Client: The target is a predicted CoA-binding protein from Bacillaceae.

Target sequence: MVKHNSDQIKKLFTNTKTIAVVGLSDNPNRISYQVSRVMQSAGFKIIPVNPNIESALDEPAYATLYDIPESIEIVNVFRKSIFLKDIARATYNIGCPVLWAQQGVIDEELNCLYNDKLIVIMDTCIKLAYQQIGINRHN

Starting binder: NNEPISEEAREQFRELHRLLEEMARRNPRQREDFERLIRVVRELMRSGTRREGREQMDALLKLAREVFRQHPELEEERREFYEEMDKAQELMQ

Backbone model:
Amino acid sequence: MVKHNSDQIKKLFTNTKTIAVVGLSDNPNRISYQVSRVMQSAGFKIIPVNPNIESALDEPAYATLYDIPESIEIVNVFRKSIFLKDIARATYNIGCPVLWAQQGVIDEELNCLYNDKLIVIMDTCIKLAYQQIGINRHN
Amino acid sequence: NNEPISEEAREQFRELHRLLEEMARRNPRQREDFERLIRVVRELMRSGTRREGREQMDALLKLAREVFRQHPELEEERREFYEEMDKAQELMQ
């Protein structure tokens, strides 16, 4: 797994306006909702990608990444690892530069498959990474 | 990556080509843009190896992103194109 240093992560967040969240639940008790709400409160636009809901966090949901009509800087993934290759392919296809898979979501082949094509972060909570960068910067 | 392209993948390239031709017919105002995409698919169809095919598929994706960004009203075409492209990429992995 390729590691990214704090300067790379900080630059990544500085360049981000919109995060598409694959597997975002509309249930406030689910971790996908709780993490995404924190990121939304931090000022990122959250686009839910989940074919089973109409909306989450006051944003309309889309069934697939291909249905989103606007530019996306991060695709954040709360899905089982078996889906990650398909999600990575869609992330690359729509021109989104970053795939960010949450804790427990890993595919060991992705860094090789997408070297120089996609920034791949796996097994990492986006909320905790953002808070770590912000805390260090403001402290 | 010197491996030949499977017949199943070649059939999917032909489906992609037919889809783009239909899009050009349905959308005369964007005909030139779809014809640009069709020319790249024709180069993809001429590829002999999986490596060559993947390079042409990346070129097609780059052009398609440009076309659909400039024409956001083509929502159904964008979805249909990427869904067929996704199938082709899976067959080419």

Consultant: Every structure and binding effect discussed here is computed, not measured.

Client: Binder Arg65, in helix 3, hydrogen-bonds to the backbone of target Tyr92 and Asn93 and rests against Gly95. What does R65L do?

Consultant: Predicted affinity decreases sharply, and no reliable pose emerges. A likely reason is that leucine's side chain cannot form hydrogen bonds.

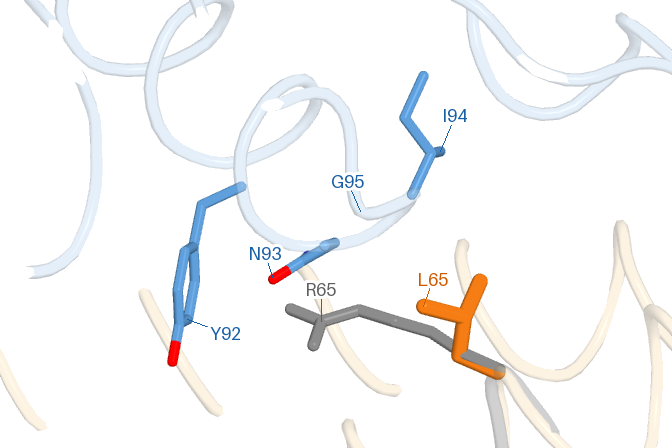
R65L overlaid on the parent's pose, with the old side chain gray, the new one orange and target Tyr92 through Gly95 blue. Here and below, any dashes link polar atoms that lie close in one sampled model; the description keeps to bonds found in a majority of the models.

Client: And R65N, at that same backbone contact?

Consultant: Predicted affinity is essentially unchanged, so the parent stays. Asparagine bonds to the backbone of target Asn93 and contacts Ile94, which apparently suffices here.

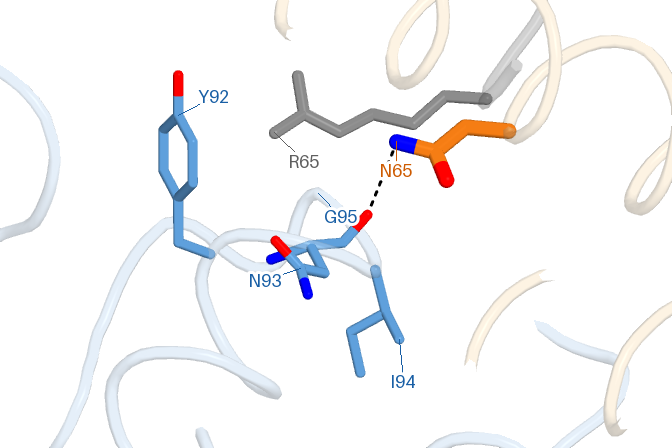
R65N beside target Tyr92 through Gly95.

Client: Binder Glu90, in helix 4, lies near the similarly charged target Asp86. How does E90W fare?

Consultant: It is predicted to impair binding. The variant cannot be placed with confidence; perhaps the bulky ring costs more than removing the repulsion gains.

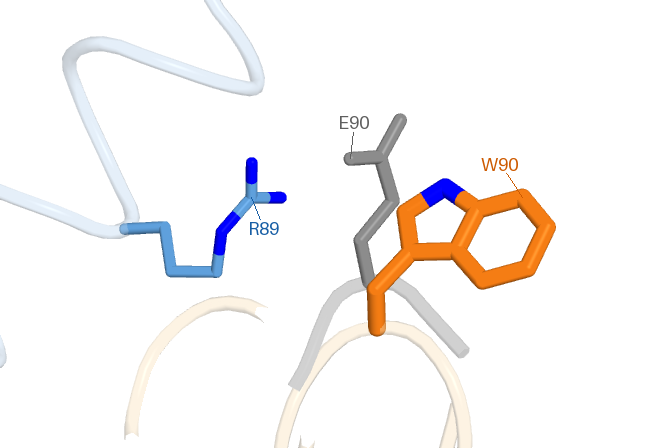
E90W with target Arg89.

Client: The binder's own Asp86, also in helix 4, forms a salt bridge with target Arg89. What about D86W?

Consultant: Predicted affinity is far lower, with no dependable pose. Tryptophan cannot replace the charge pair and may also crowd the site.

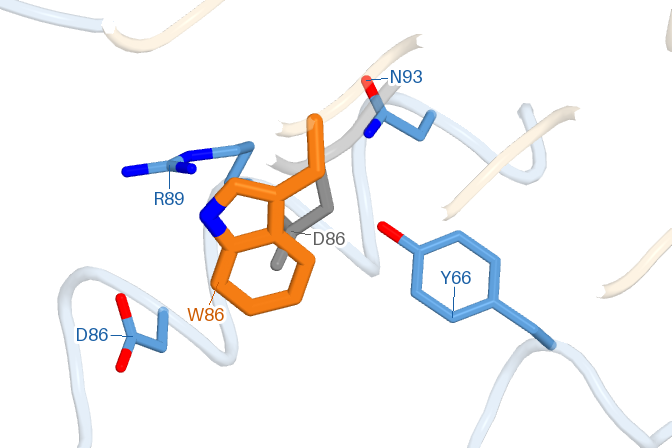
D86W with target Tyr66, Asp86, Arg89 and Asn93.

Client: What if E90K reverses the binder's charge near target Asp86?

Consultant: Predicted affinity increases, and this variant becomes the parent. Lys90 lies against target Arg89 despite their like charges. Relief of the acid-acid repulsion, plus that packing, probably outweighs the penalty.

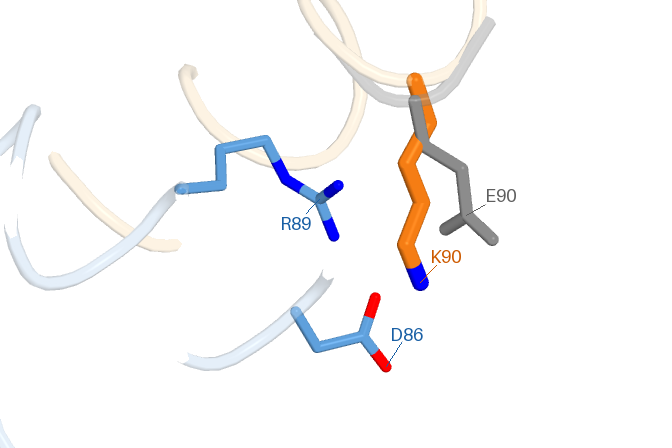
E90K with target Asp86 and Arg89.

Client: Binder Gln89, in helix 4, touches target Arg89 and hydrogen-bonds to Asn93. What follows from Q89T?

Consultant: The change is predicted to improve binding and is carried forward. Threonine keeps both interactions and adds packing against target Asn93. Binder Asp86 now touches target Tyr66, and binder Gln93 bonds to target Tyr114. The shorter side chain may let the helix settle closer.

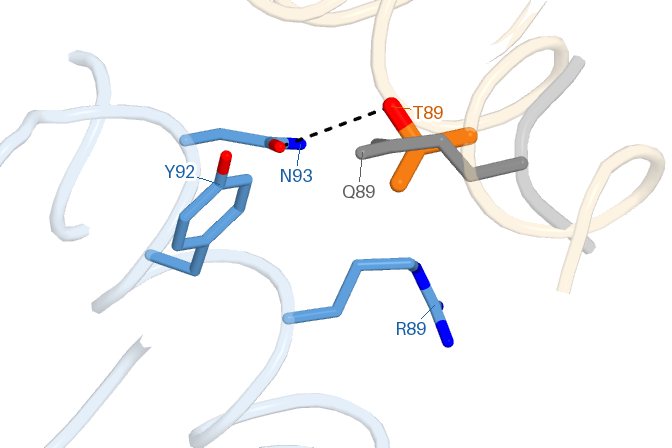
Q89T with target Arg89, Tyr92 and Asn93.

Client: Binder Asp86 engages target Tyr66 and Arg89, binder Lys90 touches that arginine, and the binder's terminal Gln93 bonds to target Tyr114. What about D86A, K90R and Q93E together?

Consultant: The combination is computed to be strongly unfavorable, leaving the pose uncertain. Losing the aspartate's salt bridge is a plausible cause, given D86W, but no change is isolated.

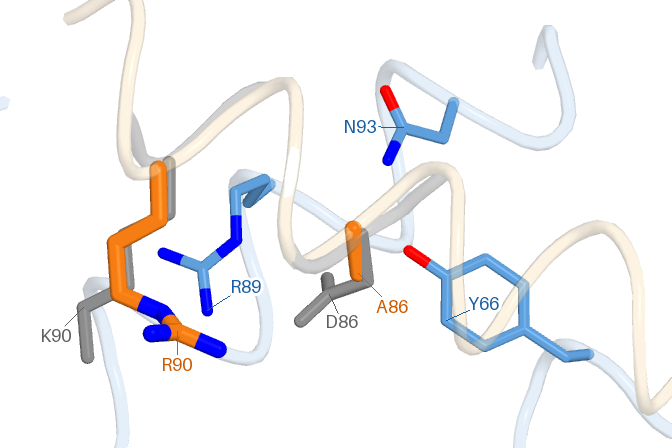
D86A and K90R overlaid on the parent's pose, with target Tyr66, Arg89 and Asn93.

Client: Binder Tyr82, in helix 4, sits against target Tyr66 and Asn93. How does Y82F compare?

Consultant: Predicted affinity is much lower. The ring still meets target Tyr66 but leaves Asn93, and binder Arg78 loses its bond to the target's Tyr66 backbone. The hydroxyl may help position this stretch of helix.

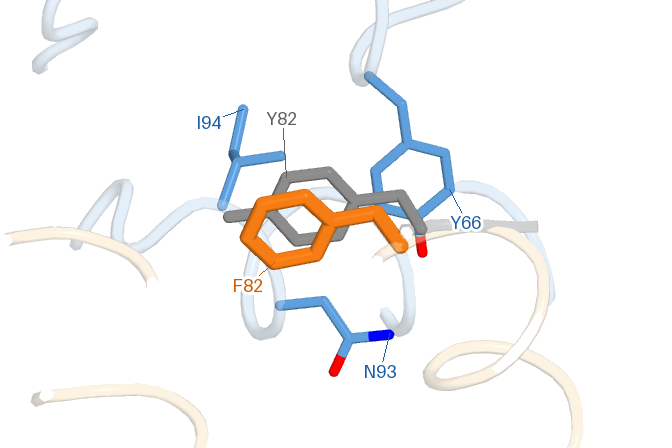
Y82F with target Tyr66, Asn93 and Ile94.

Client: In this parent, binder Arg65 bonds to the backbone of target Tyr92 and Asn93 and touches Ile94 and Gly95. What does R65N do now?

Consultant: Here it is predicted to impair binding. Asparagine retains only the target Asn93 and Ile94 contacts, while binder Arg69 gains packing against target Ser71. The contacts don't explain why the same change was neutral earlier.

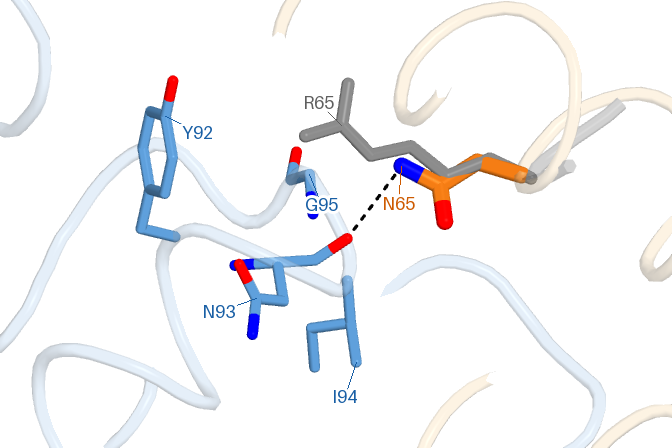
R65N with target Tyr92 through Gly95.

Client: Binder Leu61, in helix 3, rests on target Tyr92 and Asn93. What happens with L61G?

Consultant: Predicted affinity decreases greatly. Glycine makes no lasting contact, binder Arg65 loses its bond to target Tyr92, and binder Arg78 leaves target Pro69. Leucine's bulk seems to support the wider interface.

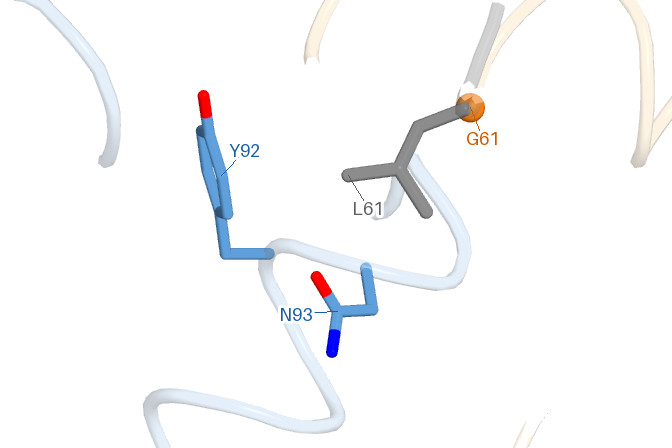
L61G with target Tyr92 and Asn93.

Client: Binder Pro72 lies in a loop, without a consistent target contact. And P72V?

Consultant: It is computed to be unfavorable. Valine only grazes target Pro69, which explains little; proline's rigidity may help shape the loop.

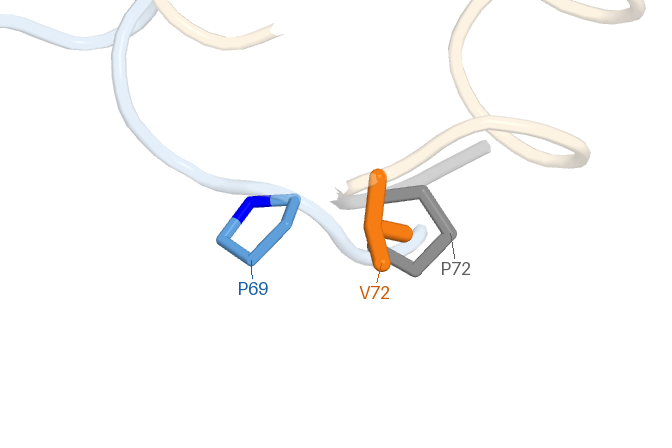
P72V with target Pro69.

Client: What about L61E, replacing the leucine against target Tyr92 and Asn93?

Consultant: Predicted affinity is far lower, and no convincing pose appears. Partly burying a charge is probably costly. Together with L61G, this suggests a need for hydrophobic bulk.

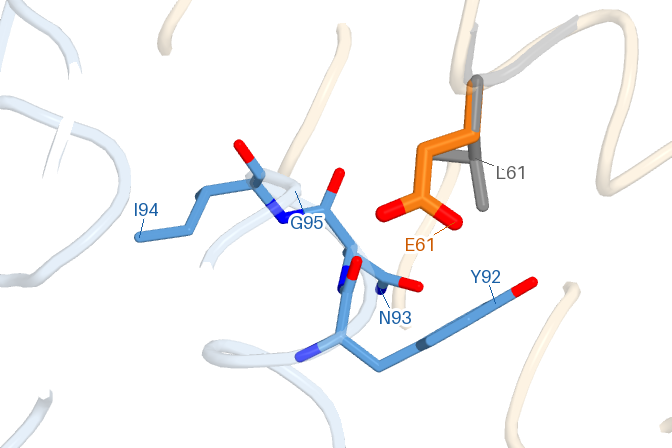
L61E overlaid on the parent's pose, with target Tyr92 through Gly95.

Client: Binder Arg69, in helix 3, hydrogen-bonds to target Ser71. How does R69N do?

Consultant: Predicted affinity decreases. Asparagine touches target Glu70 instead. Although binder Thr89 gains contact with target Tyr92, binder Arg65 loses its backbone bonds, which may account for the decline.

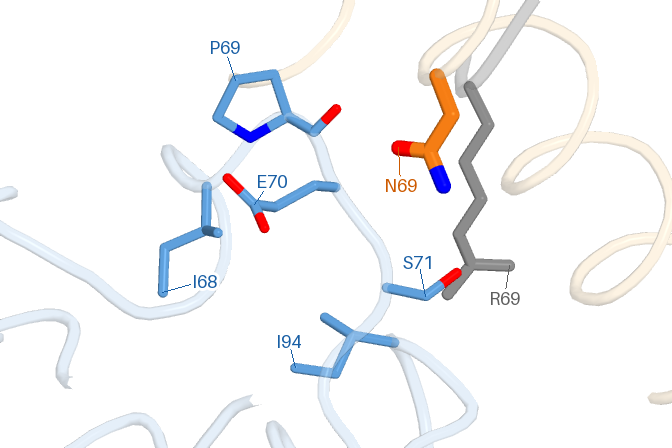
R69N with target Pro69, Glu70 and Ser71.

Client: And Y82E, replacing the ring against target Tyr66 and Asn93?

Consultant: That is predicted to impair binding severely, with no trustworthy pose. Glutamate presumably cannot supply the aromatic packing. With Y82F, this suggests that both ring and hydroxyl matter.

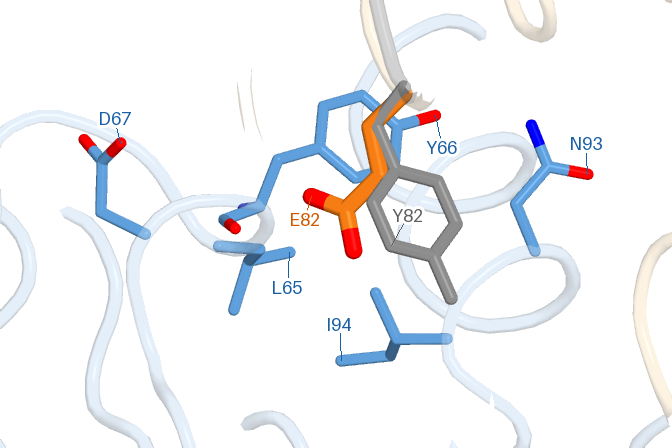
Y82E overlaid on the parent's pose, with target Tyr66, Asp67 and Asn93.

Client: Binder Arg65 bonds to the target backbone at Tyr92 and Asn93, and binder Arg69 to target Ser71. Binder Arg78, in helix 4, bonds to the backbone of target Tyr66 and Asp67 and touches Pro69. What do R65Y, R69Y and R78L do together?

Consultant: They are computed to be highly unfavorable, and the binder's placement is unresolved. Removing so many hydrogen-bond donors is a likely cause, though the individual effects cannot be separated.

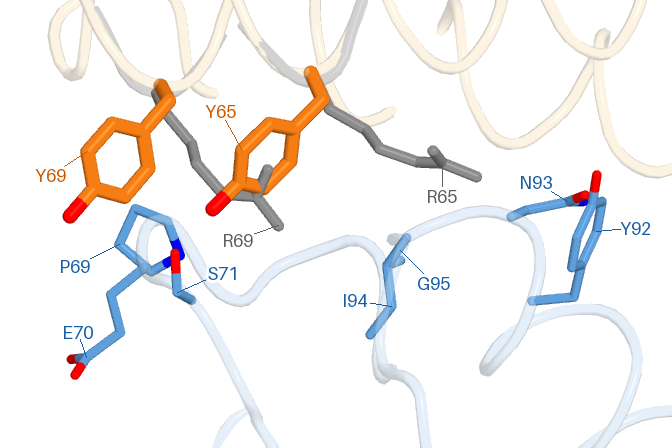
R65Y and R69Y overlaid on the parent's pose, with target Ser71, Tyr92 and Asn93.

Client: Binder Arg65 holds that same target backbone, binder Met85 in helix 4 brushes target Asn93, and binder Gln93 bonds to target Tyr114. What about R65N, M85V and Q93E?

Consultant: Predicted affinity is higher, and all three changes are kept. Asn65 bonds to the backbone of target Asn93 and touches Ile94, while Val85 remains marginal. Glu93 forms a salt bridge with target Arg89, and binder Asp58 gains packing against target Tyr92. The new charge pair is a plausible contributor, but no variant tests it alone.

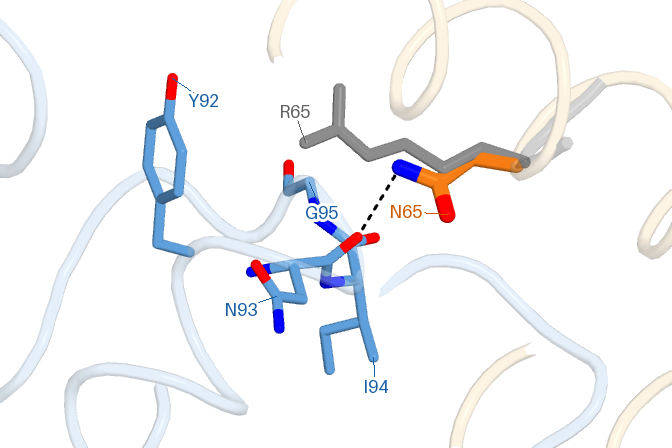
R65N alongside target Tyr92 through Gly95.

Client: Which design is best overall?

Consultant: That one, carrying R65N, M85V, Q89T, E90K and Q93E. Its predicted affinity is far higher than the starting binder's, and its interface is modelled with confidence.

Final binder: NNEPISEEAREQFRELHRLLEEMARRNPRQREDFERLIRVVRELMRSGTRREGREQMDALLKLANEVFRQHPELEEERREFYEEVDKATKLME

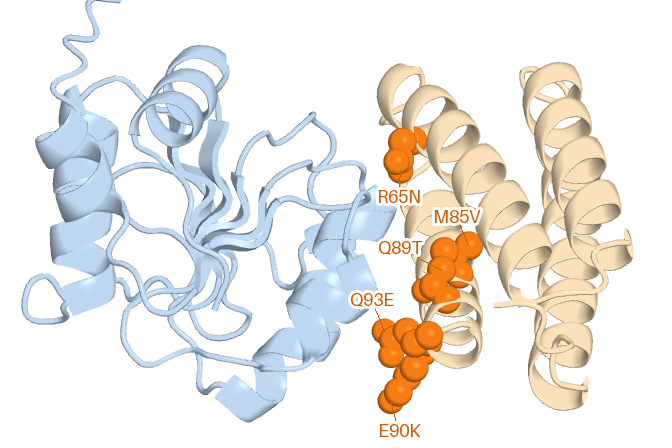
The final complex, with the target pale blue, the binder pale orange and side chains that differ from the start as orange spheres.

Client: So what does this target want from a binder?

Consultant: In helix 3, the predictions favor hydrophobic Leu61 against target Tyr92 and Asn93, and a hydrogen-bond donor at binder position 65 facing the target backbone. Whether asparagine can replace arginine there depends on the other changes. Binder Arg69 adds a long polar reach. Binder Asp58 bonds to target Tyr92 and pairs with Lys117, though no variant tests it.

In helix 4, they favor Tyr82 against target Tyr66, with binder Arg78 reaching the nearby backbone. Around target Arg89, they favor the binder's acidic Asp86, compact Thr89 and Lys90, possibly helped by the terminal Glu93.

They disfavor glycine or an acid at binder position 61, leucine at 65, shortening Arg69 to asparagine, replacing the loop's Pro72 with valine, removing Tyr82's hydroxyl or ring, and tryptophan at 86 or 90.